The binding site on this bacterial TIR domain-containing protein poses a problem of mixed chemistry. A loop tryptophan and several aliphatic side chains offer greasy surface, while nearby glutamines, serines and acidic residues need water or hydrogen-bond partners. The binder, a 116-residue nanobody, has to accommodate both. Every structure and binding effect described here is computed, not measured.

Target sequence: MIPQEAFLSHSSKNREFVSHLANELRRHGVPVWYSETNILGAQQWHDEIGKALRRCDWFIIVLSPDAVDSMWVKRELIFTLQDQRFEDKILPILYQPCEYTKLSWVLPSFQIINFNDNFEEGCRDLLRVFGLGYIYI

Starting nanobody: EVQLVESGGGLVQAGGSLGLSCSASGLDFSDSIMGWYRQAPGKQREFVARIFNSGSIKYADTVKGRFTISRDNAKNTVYLQMNSLKPEDTAVYYCSSLSLSLDDYWGQGTLVTVSS

Backbone model:
């Protein structure tokens, strides 16, 4: 149940939230990867993102208005939706209210984990997918 | 050109059954995710069911147990069998597809009317 490594797909404009989430997942023993640089072109995407997606076995997509407008977030999602390695291992999380069906009509078919109202409850619900309890500090 | 053509809609009494089909062309059907959405008058389009190229299936809670999605890759067709129909199932039903392209594709829709 615990990921070998989880890919955090996000808009570069939401990187502060993603950094916070990654720290929480890591302290609970969940390895995570996310791009710390802005992706400006297809070659950079292939060289950095493509390699990470081939290594990771779970996909977490951070839903926000900025993510909905990102062609790279959409490209990452489409890749994982059609890759059987990620079947039942795609976790949408709602960071900010948005029209996420614009990314893909398939997203409402997943249970979406809510981070919009309470970050701690979001983490608890997400960790539960991995069979983990939340560790309060 | 991708084309999705729904058929099988019509008028049916509550408690009845209806089968929908969606013929697809211009895409690699066996590698596509196929699905059904519906839209009742004055409401937003809502998810009904989808089926992955692997055969993995999900349903909306409102239709689980009553509706069955299936696909026939040899006929490039996805089906939605609707049983125990209720008046609230009245809607235009849309077929959708997702392939390796970055574009979502939608059919024109077929009307299902469930009378009480």

Numbering runs sequentially along each chain, not by an antibody scheme. In the starting model, binder residues from CDR1, CDR2, CDR3 and the framework surround target Trp105. CDR2 also reaches target Glu87 and Ser109, while CDR3 lies along helical target residues Ile78 and Gln82. Each round mutates the working design, the best so far.

Round 1. Is it worth making S97M and S99H in CDR3?

Prediction: Not for binding; little change is expected. Binder Ser97 donates or accepts a backbone hydrogen bond at target Trp105, whereas Met97 only grazes that residue. His99, like the serine before it, brushes target Gln82. Binder Leu98 loses a backbone hydrogen bond to Gln82 but gains contact with target Val106, perhaps compensating. Neither mutation is kept.

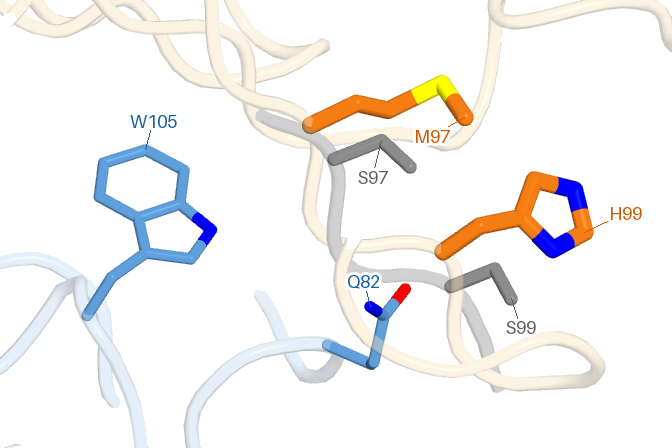
S97M and S99H near target Gln82 and Trp105, with old side chains gray, new ones orange and target residues blue. Only one of the repeated predictions is pictured each time, with dashes for its possible hydrogen bonds; the text counts only contacts that most of the models share.

Round 2. Would S101M, in CDR3, disrupt binding?

Prediction: No, binding looks undisturbed. Binder Ser101 only skims target Ile78, and methionine makes no lasting contact, so its extra hydrophobic surface apparently goes unused. Serine stays.

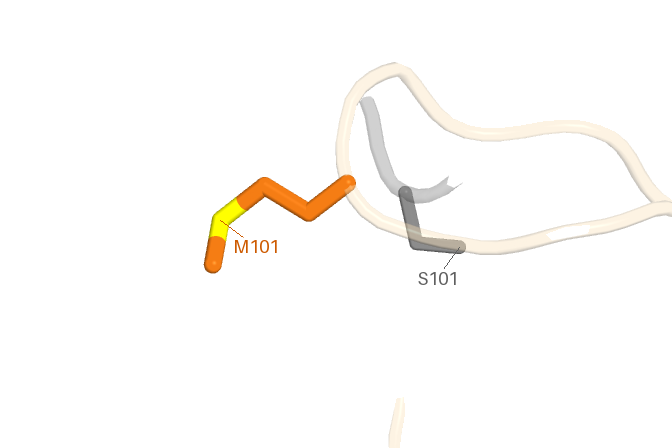
S101M, with no target residue close enough to draw.

Round 3. Which binds more strongly, S101W or the working design?

Prediction: The working design appears stronger. With tryptophan replacing serine's slight touch on target Ile78, the complex cannot be modelled reliably. A rigid ring may be harder to accommodate than flexible methionine, though no dependable contacts show this. The mutation is dropped.

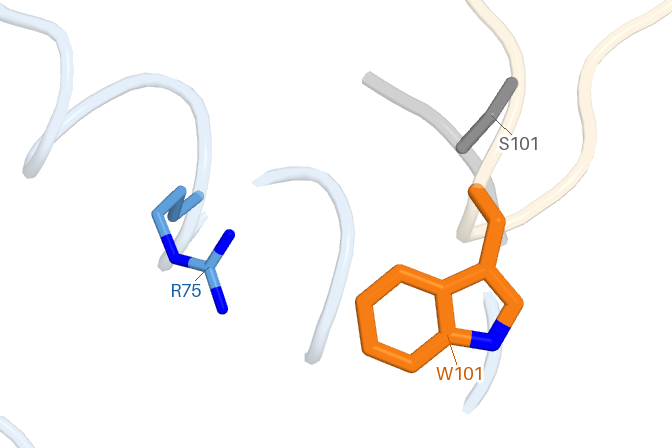
S101W beside target Arg75.

Round 4. How does binding shift, if at all, with L100S in CDR3?

Prediction: It shifts sharply upward. Binder Leu100 rests against target Gln82, while serine only brushes Gln82 and Ile78. Binder Arg50 gains packing against target Ser109, but binder Ser54 loses target Gln84 and binder Ser56 loses target Glu87. A small polar residue might suit this loop better, yet the contacts do not explain so large a gain. L100S enters the working design.

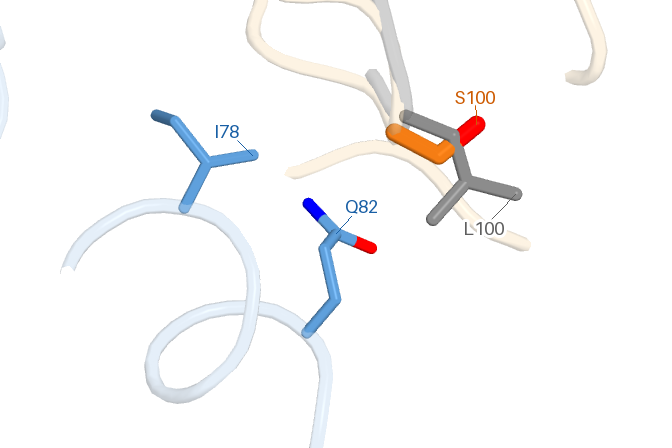
L100S with target Ile78 and Gln82.

Round 5. Are G35I in CDR1 and L102F in CDR3 worth making together?

Prediction: Probably not; binding is expected to fall steeply. Binder Gly35 just touches target Trp105, whereas isoleucine meets target Val106. Phe102 lies against target Ile78 and Leu81, giving up leucine's contacts with target Lys74 and Arg75. Binder Ile33 and Arg50 lose Trp105, and binder Phe52 loses Val106, despite new contacts from the framework. The added bulk seems to shift the binder, but neither mutation can be blamed alone. Both are discarded.

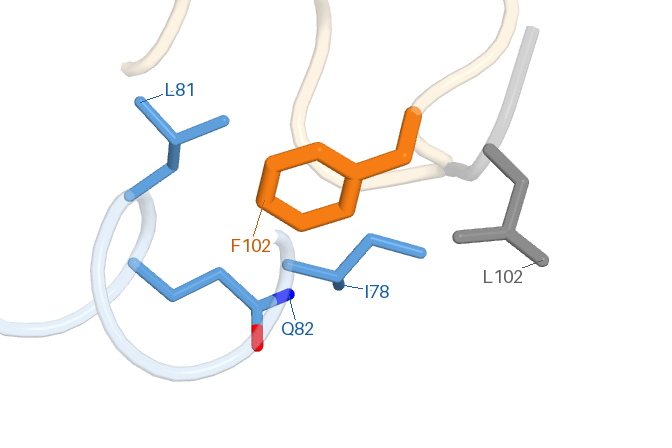
L102F near target Ile78, Leu81 and Gln82, with the old binder laid onto the new pose.

Round 6. Would L102G with D104E, both in CDR3, disrupt binding?

Prediction: No, binding looks greatly enhanced. Binder Asp104 simply lies against target Trp105. Glutamate, one methylene longer, keeps that contact and hydrogen-bonds to target Ser104 and the Trp105 backbone. Gly102 surrenders leucine's hold on target Lys74 and Arg75 and only grazes Ile78, while binder Ser56 regains target Glu87. Longer polar reach and a less crowded loop may both help, but their shares cannot be separated. Both mutations join L100S in the working design.

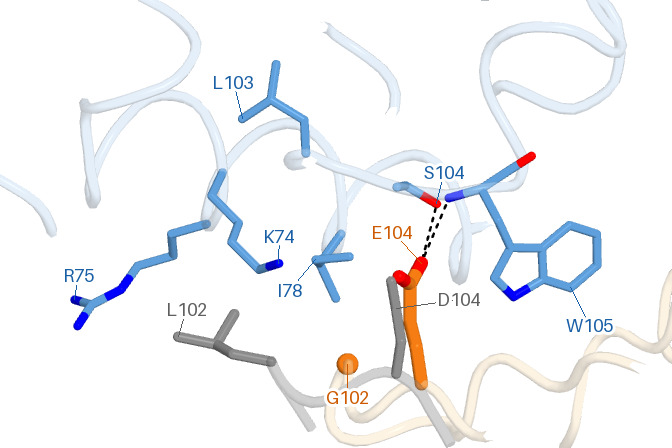
L102G and D104E with target Lys74, Arg75, Ile78, Ser104 and Trp105.

Round 7. How does L98R, in CDR3, compare with the working design?

Prediction: The working design appears much stronger. Binder Leu98 nestles among target Ile78, Trp105 and Val106, and the arginine variant yields no trustworthy binding geometry. Burying a charge among these nonpolar side chains would plausibly be costly. Leucine stays.

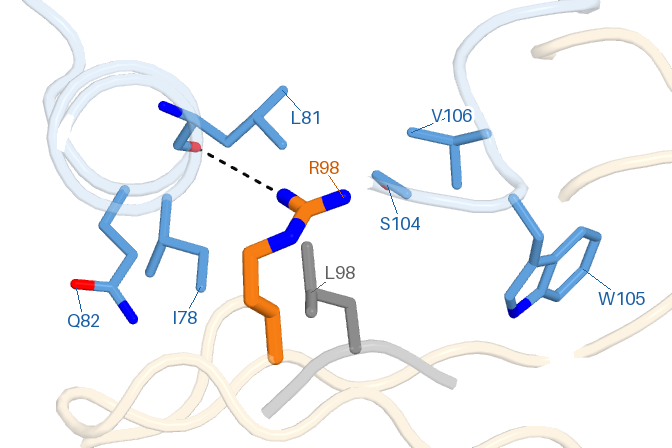
L98R among target Ile78, Leu81, Gln82, Trp105 and Val106.

Round 8. Which way, if any, does G35T in CDR1 move binding?

Prediction: It moves far downward. Threonine loses glycine's light contact with target Trp105, and binder Ile33 and Arg50 lose that tryptophan too. New interactions, including a salt bridge from binder Lys58 to target Asp88, evidently fail to compensate. The echo of round 5 suggests that a branched side chain here crowds the space Trp105 needs. Glycine stays.

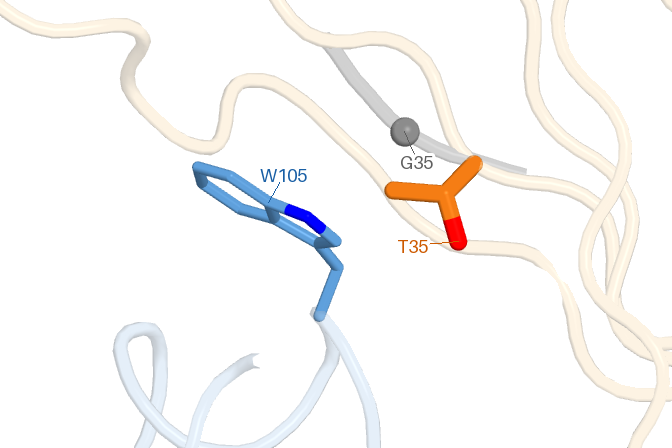
G35T beside target Trp105.

Round 9. Is the CDR3 reversion S100L worth making?

Prediction: Not for binding; it should stay about the same. Leucine restores fuller contact with target Gln82, while binder Ser56 loses its hydrogen bond to target Glu87. Serine's advantage in round 4 therefore seems to depend on the surrounding loop, which now carries Gly102 and Glu104. The working design keeps serine.

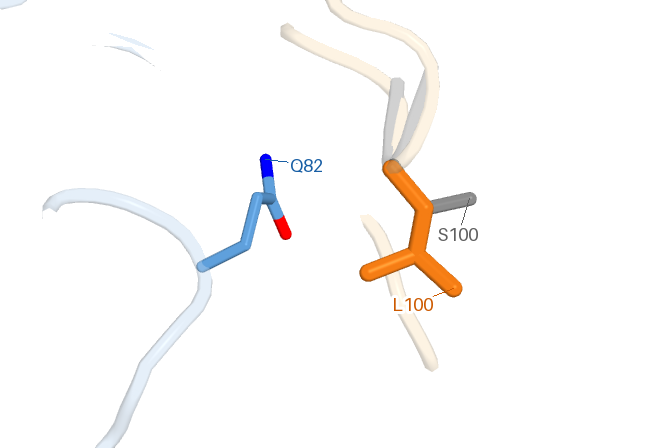
S100L beside target Gln82.

Round 10. Would I33T in CDR1 and S96A in CDR3 disrupt binding?

Prediction: No, binding looks essentially unchanged. Both binder positions touch target Trp105 before and after. Threonine keeps isoleucine's branched shape and alanine stays small, so fit may matter more than polarity here. Neither is adopted.

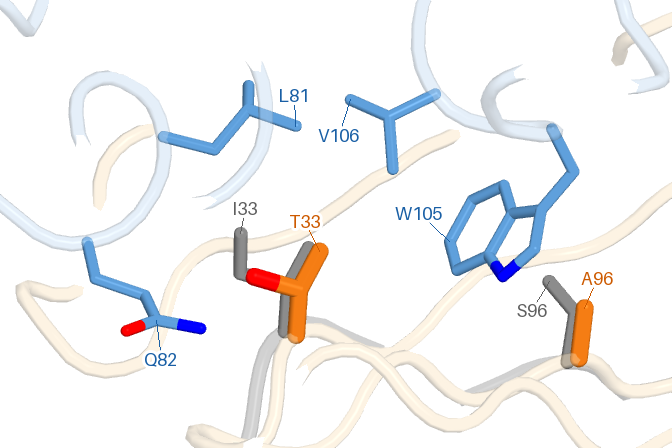
I33T and S96A near target Leu81, Gln82, Trp105 and Val106.

Round 11. Which binds more strongly, the working design or its CDR3 variant with S100Y and E104K?

Prediction: The working design, by a wide margin. The variant's placement is too uncertain for contacts to be read. Lysine cannot accept the hydrogen bonds that binder Glu104 can at target Ser104 and Trp105, and tyrosine adds bulk where serine brushes target Gln82. Either could be responsible, and both are dropped.

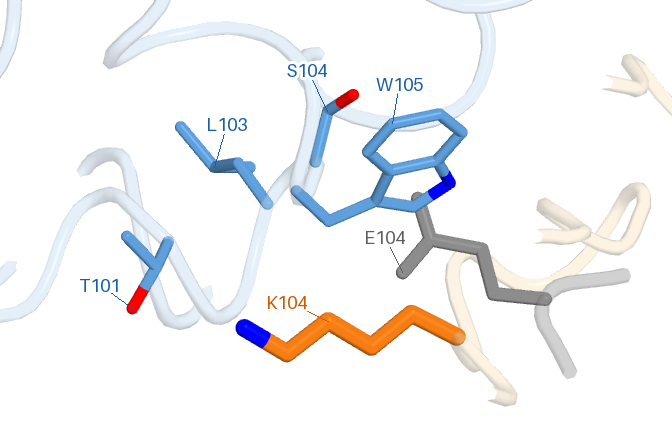
E104K near target Thr101, Leu103, Ser104 and Trp105.

Round 12. Does binding shift with M34F in CDR1?

Prediction: It doesn't shift appreciably. Methionine and phenylalanine both have only marginal contact with target Trp105, consistent with a side chain that faces the nanobody's core. Binder Leu98 loses target Val106 without evident cost. Methionine stays.

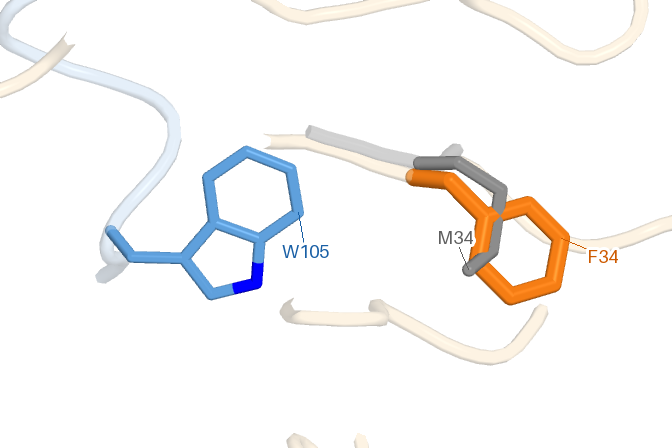
M34F near target Trp105.

Round 13. Is there anything to gain from S101D and D103S in CDR3?

Prediction: No change in binding is expected. Binder Asp101 skims target Ile78 as serine does, and binder position 103 stays clear of the target either way. Moving the negative charge between these peripheral positions seems to matter little. The pair is not kept.

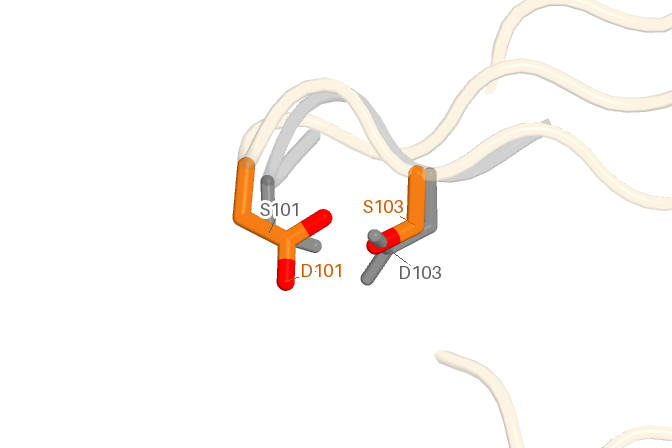
S101D and D103S, with no target residue close enough to draw.

Round 14. Would G102L with D103N, both in CDR3, disrupt binding?

Prediction: Yes, severely. Leu102 presses against target Ile78 and Gln82, where glycine only grazes Ile78, and Asn103 remains out of contact. Binder Leu98 gains a backbone hydrogen bond to Gln82 but loses target Trp105 and Val106. Leucine probably reshapes the loop and displaces Leu98, since position 103 tolerates a change in round 13, but asparagine is not tested alone. Neither is kept.

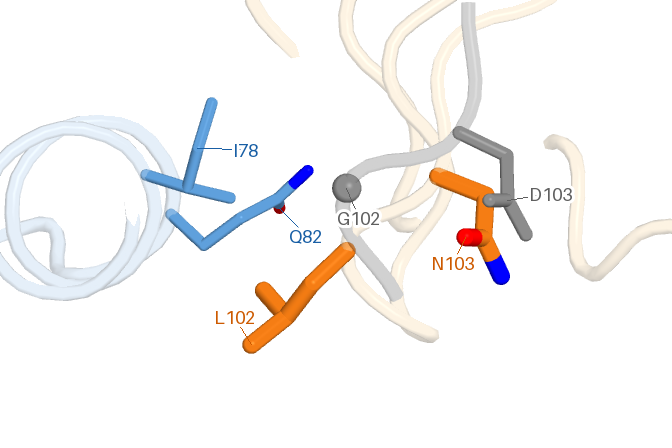
G102L and D103N with target Ile78 and Gln82.

Round 15. How do S100H and E104Y together, in CDR3, compare with the working design?

Prediction: The working design appears stronger. His100 engages target Gln82 more closely than serine does, adding a backbone hydrogen bond. Tyr104 lies against target Trp105 and Val106 but forfeits glutamate's hydrogen bonds. Binder Arg45 gains Trp105, while binder Ile33 and Arg50 lose it and binder Phe52 loses Val106. The new ring may disturb the fit around Trp105, though histidine could contribute. Both are dropped.

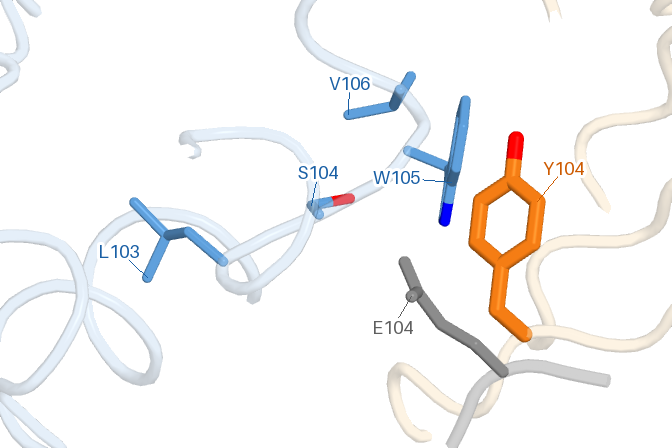
E104Y with target Leu103, Ser104, Trp105 and Val106.

The best design overall comes from round 6 and carries L100S, L102G and D104E. Its interface is confidently modelled, and it is predicted to bind far better than the starting nanobody.

Final nanobody: EVQLVESGGGLVQAGGSLGLSCSASGLDFSDSIMGWYRQAPGKQREFVARIFNSGSIKYADTVKGRFTISRDNAKNTVYLQMNSLKPEDTAVYYCSSLSSSGDEYWGQGTLVTVSS

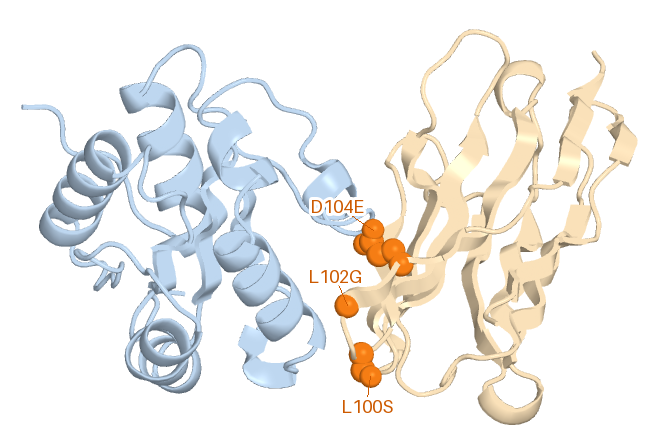
The final complex, with the target pale blue, the binder pale orange and side chains that differ from the start as orange spheres.

The predictions favor a close enclosure of target Trp105, built from binder Ile33, Tyr37, Arg50, Ser96, Ser97, Leu98 and Trp106. Binder position 98 suits a hydrophobic side chain spanning target Ile78, Trp105 and Val106, and position 35 suits glycine. Binder Phe52 covers Val106, while binder Ser54 and Ser56 offer hydroxyls to target Glu87.

In CDR3, the models favor glycine at 102 paired with glutamate at 104, which reaches target Ser104 and the Trp105 backbone. Binder position 100 accepts serine or leucine in that setting, and 101 and 103 tolerate some variation. They disfavor arginine at 98, branched residues at 35, tryptophan at 101, and the tested combinations with bulk at 102 or without glutamate at 104. Above all, new contacts elsewhere are not predicted to repay a loosened grip on target Trp105.